# Designing a nanobody against a DPANN nucleotidyltransferase domain protein

The target is a nucleotidyltransferase domain-containing protein from the DPANN group.

Target sequence, possibly a single domain of the protein: MKLEEIKNKLNIVKKDKRVIAVLIFGSYARKEYFRDIDICLMLDKEYSLKEMTAIAIKYSGELPDIFDIKIFQKLPVYIRKKILEEGQVLFCKNEDVLYEIANQTLKEFEFYKKIYYTYLDAVAHEK

Starting nanobody, numbered sequentially along the chain: QVQLVEYGGGSVQAGGYLRLSCVASGSLSSFGRVGWYRQAPGKERELVASIIFGILTRYADSVKGRFTISRDNAKNTVYLQMNSLKPEDTAVYYCAATQSGSNSMDYWGQGTQVTVSS

A model of the two together, with the target as the first chain:
Amino acid sequence: MKLEEIKNKLNIVKKDKRVIAVLIFGSYARKEYFRDIDICLMLDKEYSLKEMTAIAIKYSGELPDIFDIKIFQKLPVYIRKKILEEGQVLFCKNEDVLYEIANQTLKEFEFYKKIYYTYLDAVAHEK
Amino acid sequence: QVQLVEYGGGSVQAGGYLRLSCVASGSLSSFGRVGWYRQAPGKERELVASIIFGILTRYADSVKGRFTISRDNAKNTVYLQMNSLKPEDTAVYYCAATQSGSNSMDYWGQGTQVTVSS
Repeated sequence: MKLEEIKNKLNIVKKDKRVIAVLIFGSYARKEYFRDIDICLMLDKEYSLKEMTAIAIKYSGELPDIFDIKIFQKLPVYIRKKILEEGQVLFCKNEDVLYEIANQTLKEFEFYKKIYYTYLDAVAHEK
Repeated sequence: QVQLVEYGGGSVQAGGYLRLSCVASGSLSSFGRVGWYRQAPGKERELVASIIFGILTRYADSVKGRFTISRDNAKNTVYLQMNSLKPEDTAVYYCAATQSGSNSMDYWGQGTQVTVSS
């Protein structure tokens, strides 16, 4: 499936006011072998877990089965960082909101990384 | 300590192109946000382009569509491709990097001169 066809099939998502951007990531974005096309929906704000799950279920049912639908705000910070590094923006309704979400992800990831390296250092000194 | 060094500055005719490189002495992947700034004589330093992680870019309006920022973490290098250069692009160009989500930058290069003649 070509990128333009993917964008066309995702036009239904553009009508959803909650969705600020759509990204493609994973093996398709890395130009590797893939069985599924990983699609990330970035919401304009963080909604409740129940609401975000409902959005993912809605679009999983409405879009072709080859699409694996993820909600950006539901993902662990490590995965969100990976999407922002390797993904491709298919469309974006507001670049400023997208940029601020990326800044927040950067802040969260740097905090997570600091805690992780502190843990590794502590384990190394206990021997 | 991380040091940033800019390369690729010089003189070029209007309509021309240049590619700036910024090489980091440490791991560039440690910095979530990297950017290019410029300062013309008598003006304040301004953001030209920034990149967060690998795909999220922002450009000054005056350079949109002409300049492209990219980063190659494997080479510890950030690039600024400058096309369709104008005399108004004449400035000292600085590379900067930070780990934080704030607007401030922690590390700065020494700068490289870009001069665009009519």

Every structure and outcome described here reflects how a prediction sees the interface, and none comes from a laboratory measurement.

## Around the CDR2 loop

The first candidate changes the nanobody's glycine 54 to arginine in CDR2 and asparagine 103 to aspartate in CDR3, and the pair is computed to be favorable. The starting design cannot be placed reliably on the target, whereas this one settles into a pose. Arg54 hydrogen bonds to the backbone of target Glu85, Glu86 and Gly87, where a helix gives way to a loop. Helix ends often expose carbonyl oxygens, which suit arginine's hydrogen bond donors. Asp103 makes no stable contact here, so Arg54 is the likelier contributor, though neither substitution is tested alone. This candidate becomes the current lead.

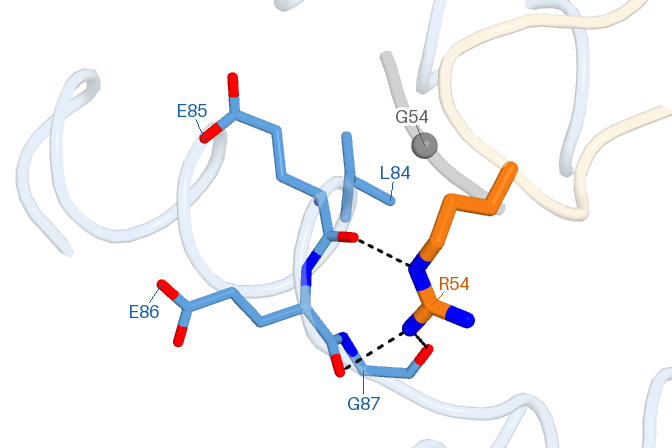
Glycine 54 to arginine beside target Leu84, Glu85, Glu86 and Gly87, with the old side chain in gray, the new one in orange and target residues in blue. Here and below, any dashes link polar atoms that lie close in one sampled model; the text counts only contacts that most of the models share.

Changing arginine 33 to lysine in CDR1, along with isoleucine 55 to glycine in CDR2, is also computed to be favorable. Lys33 keeps the hydrogen bond that arginine makes to target Asn103, while Gly55 gives up isoleucine's packing against target Gln88. No new contact explains the gain, although glycine may let the loop turn more easily. Both substitutions are carried forward.

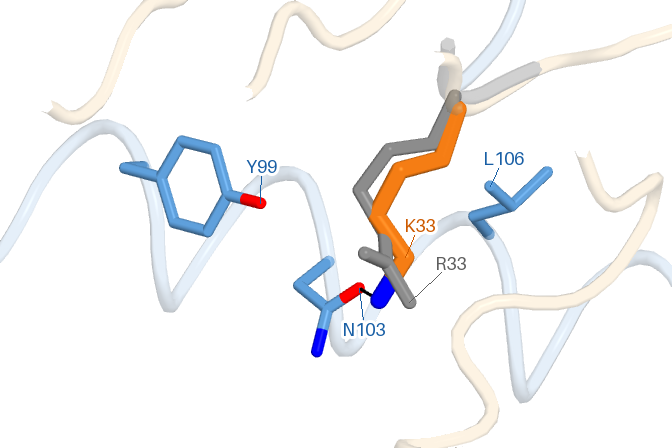
Arginine 33 to lysine, with target Tyr99, Asn103 and Leu106.

Two CDR2 substitutions, serine 50 to tyrosine and phenylalanine 53 to tyrosine, are together computed to be strongly unfavorable. Ser50 packs against target Tyr99 and hydrogen bonds to it, but the much larger Tyr50 only grazes target Tyr99 and Asn103. Tyr53 retains phenylalanine's contacts with target Lys81, Leu84, Glu85 and Leu106.

Nearby, binder Ile52 loses its packing on Tyr99, and Arg54 loses its bonds to the Glu85 and Glu86 backbone. A backbone hydrogen bond from binder Thr57 to Tyr99 and a salt bridge from framework Lys64 to target Glu95 appear, but do not compensate. The pattern suggests that added bulk displaces the loop. The lead is unchanged.

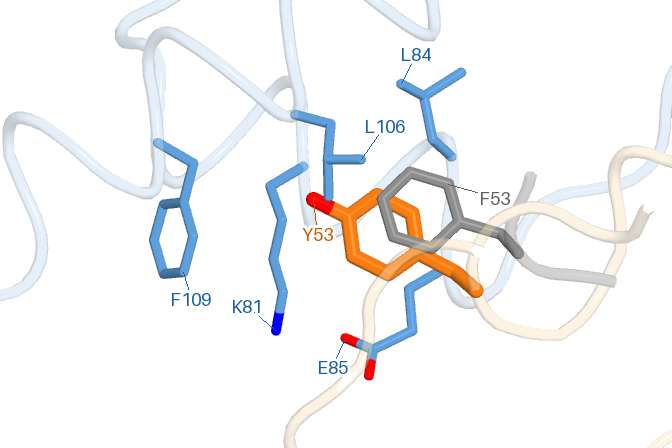
Phenylalanine 53 to tyrosine among target Lys81, Leu84, Glu85, Leu106 and Phe109.

## Along the target surface from Leu98 to Glu110

In CDR3, serine 100 to isoleucine is computed to be unfavorable. Both side chains pack against target Glu110, so the contacts alone do not explain the decline. One possibility is that a bulky hydrocarbon is a poorer neighbor for a carboxylate than a small hydroxyl-bearing side chain. Ser100 stays.

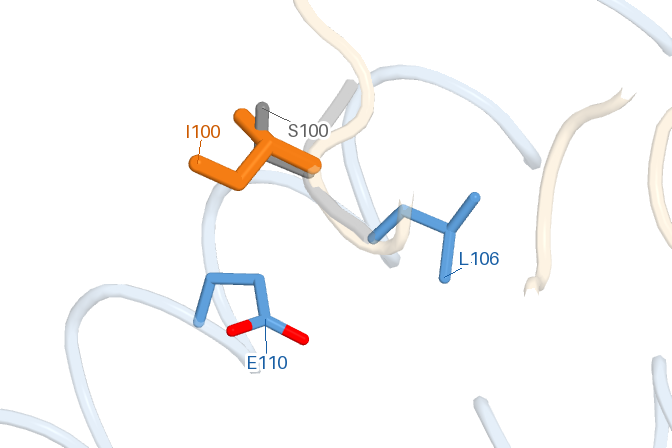
Serine 100 to isoleucine near target Leu106 and Glu110.

The next candidate changes leucine 56 to isoleucine in CDR2, which is computed to be favorable. Leucine packs against target Leu84 and Leu98; isoleucine keeps these partners and also reaches Tyr99 and Ala102. The two residues are isomers, so the likely advantage is shape, with branching nearer the backbone fitting this hydrophobic patch more fully. Binder Arg58 loses its packing against target Glu100, but the balance is positive, and Ile56 joins the current lead.

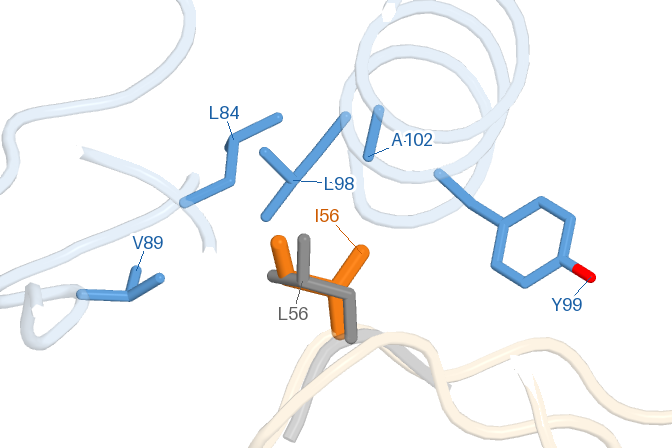
Leucine 56 to isoleucine, with target Leu84, Val89, Leu98, Tyr99 and Ala102.

For serine 102 to arginine in CDR3, the computed effect is neutral. Either residue only brushes target Lys107, and arginine's length and positive charge find no partner. The lead keeps serine.

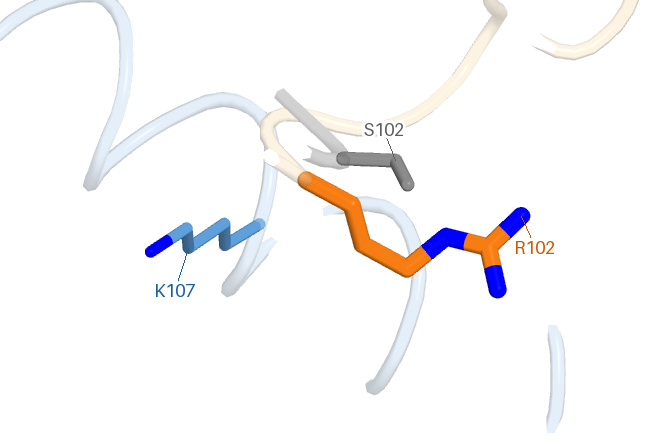
Serine 102 to arginine beside target Lys107.

Glycine 32 to arginine in CDR1 is likewise computed to be neutral. Glycine scarcely reaches target Leu106, whereas arginine packs against Leu106 and Phe109 and forms a salt bridge with Glu110. It also brings positive charge close to target Lys81 and Lys113, and that repulsion may cancel the gains. Meanwhile, target Asn103 exchanges a hydrogen bond with the backbone of binder Gly101 for one with binder Asp103. The substitution is not retained.

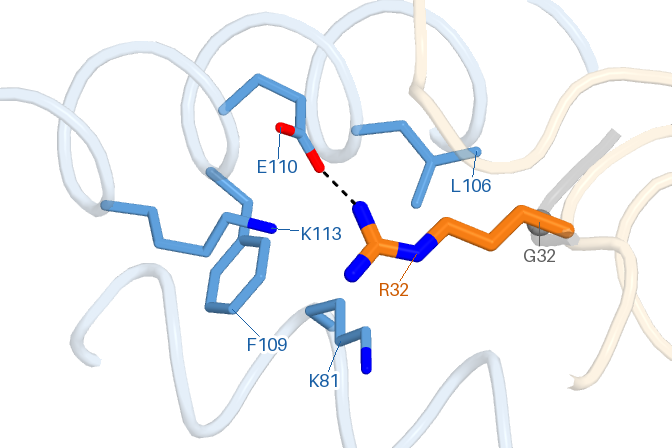
Glycine 32 to arginine among target Lys81, Leu106, Phe109, Glu110 and Lys113.

## The CDR2 tip and the middle of CDR3

Combining phenylalanine 53 to tyrosine with isoleucine 56 to lysine is computed to be highly unfavorable. The nanobody no longer has a dependable pose, so its new contacts cannot be read. In the current lead, Phe53 lies against target Lys81, Leu84, Glu85 and Leu106, and Ile56 fills the patch around Leu98. Burying lysine's charge in that patch would be costly, which is a plausible cause. Tyr53 also appears in an earlier unfavorable pair, however, and may share responsibility. Neither is kept.

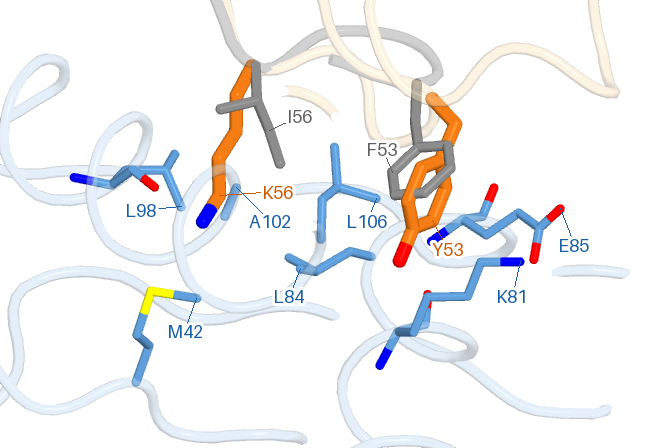
Isoleucine 56 to lysine and phenylalanine 53 to tyrosine, with the variant laid onto the earlier design's pose near target Lys81, Leu84, Glu85, Leu98, Ala102 and Leu106.

When phenylalanine 53 to glycine is paired with serine 100 to threonine, the result is computed to be neutral. Gly53 retains only faint contact with target Leu84 and Glu85, while Thr100 packs against Glu110 as serine does. Removing a well-packed ring might be expected to hurt, and the contacts do not show why it does not. Either Phe53 contributes less than it appears to, or threonine offsets the loss. The lead stays as it is.

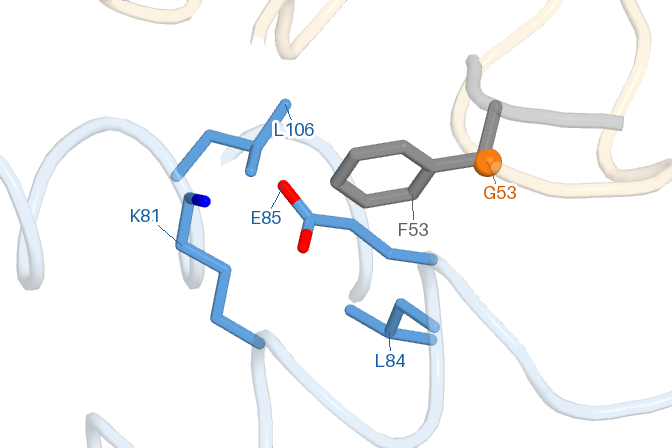
Phenylalanine 53 to glycine, with target Lys81, Leu84, Glu85 and Leu106.

On its own, glycine 101 to leucine in CDR3 is computed to be unfavorable. Leucine packs against target Glu110, but the backbone hydrogen bond from Gly101 to target Asn103 is gone. Glycine allows close approaches and backbone angles that other residues resist, so adding a side chain probably reshapes the loop. Gly101 remains.

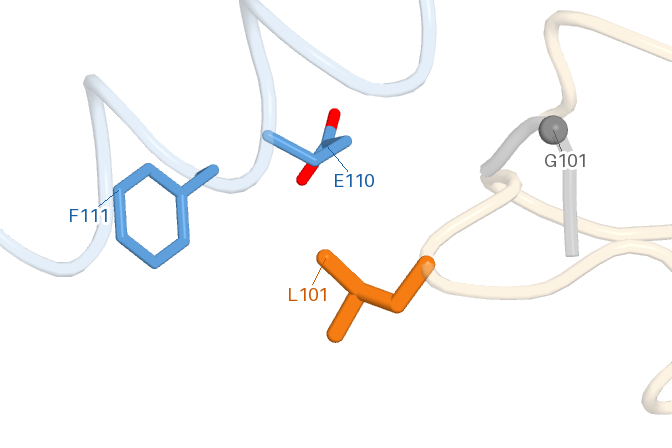
Glycine 101 to leucine near target Glu110 and Phe111, with the old binder laid onto the new pose.

Back in CDR2, arginine 54 to tryptophan together with isoleucine 56 to leucine is computed to be unfavorable by a wide margin. Tryptophan packs against target Leu84, Glu85 and Val89, but loses arginine's hydrogen bond to the Glu86 backbone. Leu56 holds only Leu98 from the patch that isoleucine covers, and a new contact between binder Phe53 and target Ala102 does not rescue the design. Leucine is already the poorer choice at 56, so tryptophan's share of the decline is uncertain. Both substitutions are dropped.

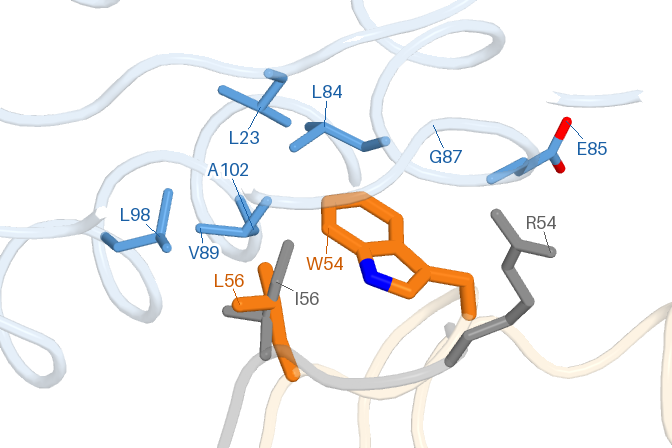
Arginine 54 to tryptophan and isoleucine 56 to leucine, with target Leu84, Glu85, Gly87, Val89, Leu98 and Ala102.

## CDR3 and its neighboring loops

Glycine 101 to arginine is computed to be unfavorable. Arginine packs against target Phe111 but sits near the like charge of Lys114. The backbone bond to target Asn103 again disappears, although binder Asp103 gains a hydrogen bond to that residue. Since uncharged leucine also fares poorly here, the loss of glycine is a more general explanation than repulsion. The current lead stands.

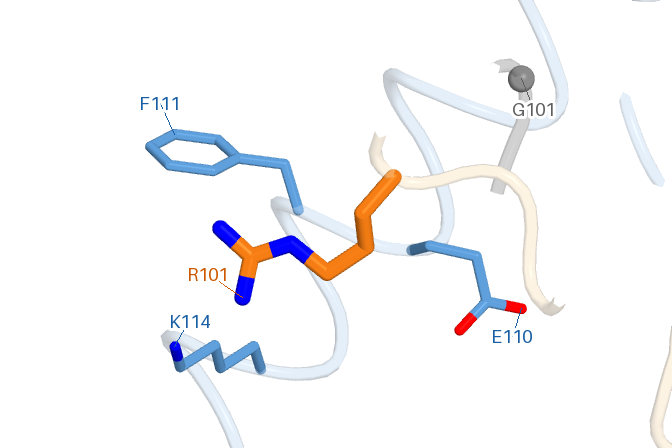
Glycine 101 to arginine near target Glu110, Phe111 and Lys114, with the old binder laid onto the new pose.

A candidate carrying serine 50 to arginine in CDR2 and aspartate 103 to phenylalanine in CDR3 is computed to be strongly unfavorable. Arg50 still packs against target Tyr99 but lacks serine's hydrogen bond. In the current lead, binder Asp103 forms a salt bridge with target Lys107, which phenylalanine hardly reaches. Binder Phe53 picks up contact with target Ala102, yet each substitution removes a polar interaction, and either could drive the decline. Neither is adopted.

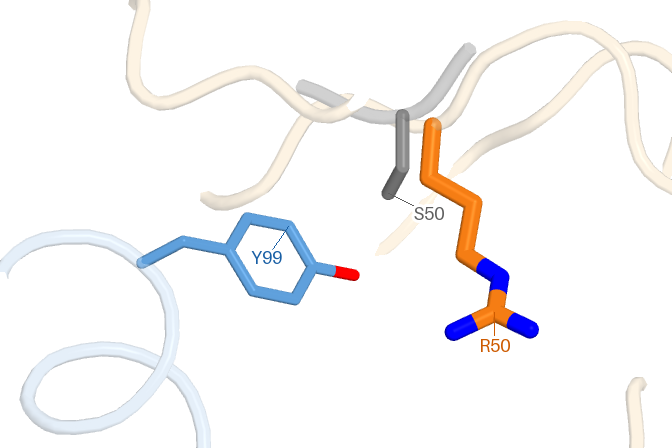
Serine 50 to arginine beside target Tyr99.

Serine 100 to leucine with glycine 101 to tyrosine, both in CDR3, is computed to be unfavorable. Leu100 makes less contact with target Glu110 than serine does. Tyr101 packs against target Lys107 and Glu110 but forfeits the backbone bond to Asn103. The effects cannot be separated, though they agree with the single substitutions in suggesting that this stretch prefers small residues. The lead keeps Ser100 and Gly101.

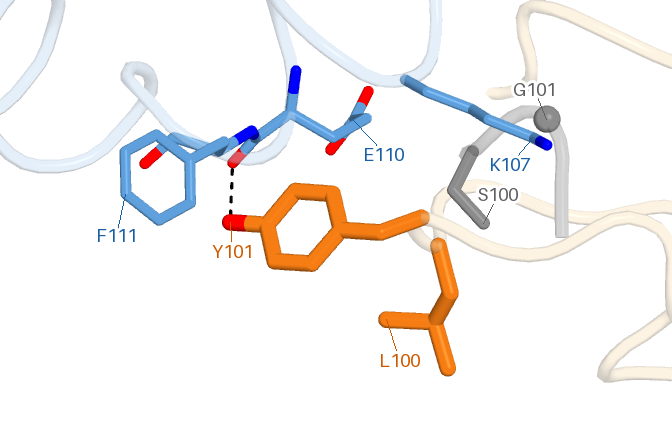
Glycine 101 to tyrosine and serine 100 to leucine near target Lys107, Glu110 and Phe111, with the old binder laid onto the new pose.

Changing glycine 32 to isoleucine in CDR1 and serine 104 to aspartate in CDR3 is computed to be favorable. Ile32 turns a glancing contact with target Leu106 into hydrophobic packing, without the charge that arginine brings to this position. Neither serine nor aspartate at 104 makes lasting contact with the target.

CDR3 also adjusts: the Gly101 backbone bonds to target Glu110 instead of Asn103, while binder Asp103 hydrogen bonds to target Asn103 and packs against Lys107. Ile32 offers the more direct explanation, but Asp104 could act through the loop's shape or charge. Both are carried forward.

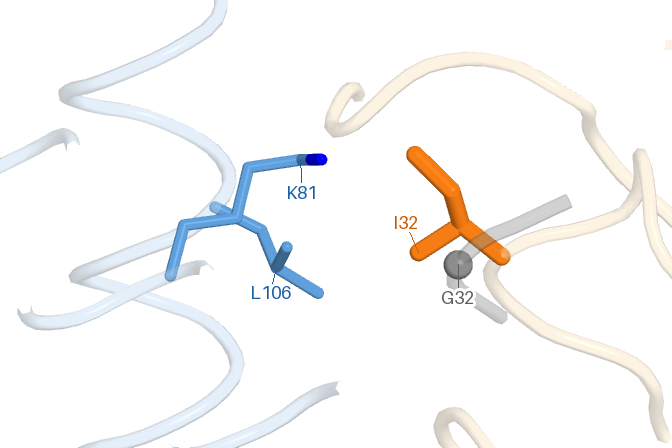
Glycine 32 to isoleucine, with target Lys81 and Leu106.

## The whole interface

This last candidate is the best overall. It is computed to be far more favorable than the starting design, and its interface is predicted with confidence. It differs from the start by Ile32, Lys33, Arg54, Ile56, Gly55, Asp103 and Asp104.

Final nanobody sequence: QVQLVEYGGGSVQAGGYLRLSCVASGSLSSFIKVGWYRQAPGKERELVASIIFRGITRYADSVKGRFTISRDNAKNTVYLQMNSLKPEDTAVYYCAATQSGSDDMDYWGQGTQVTVSS

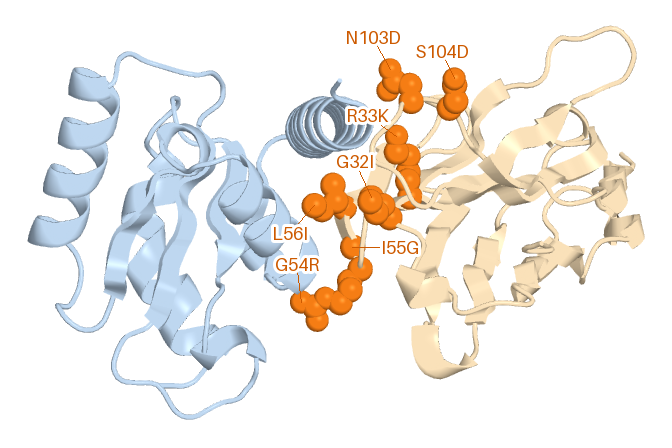
The final complex, with the target in pale blue, the binder in pale orange and the side chains that differ from the start as orange spheres.

The predictions favor a hydrophobic center carried largely by CDR2. Binder Ile56 fits against target Leu84, Leu98, Tyr99 and Ala102, and its advantage over leucine is the one gain isolated by a single substitution. Ile52 packs along target Tyr99, Ala102, Asn103 and Leu106, with Arg58 also on Tyr99 and Ile32 on Leu106. Phe53 covers the neighboring surface, although its ring may be dispensable.

Around that center, the predictions favor well-matched polar groups. These are a small hydroxyl at binder position 50 for target Tyr99, arginine at 54 for the backbone of Glu86 and Gly87, lysine at 33 for target Asn103, and aspartate at 103 for target Asn103 and Lys107. Framework Lys64 adds a salt bridge with target Asp96, and Gly101 offers its backbone to Glu110.

The predictions argue against replacing Gly101 with a large residue or putting a bulky hydrophobic side chain at 100, and they show no benefit from arginine at 32 or 102. On the less certain evidence of paired substitutions, they also discourage large residues at 50, tyrosine at 53, tryptophan at 54, a charge at 56 and the loss of aspartate at 103.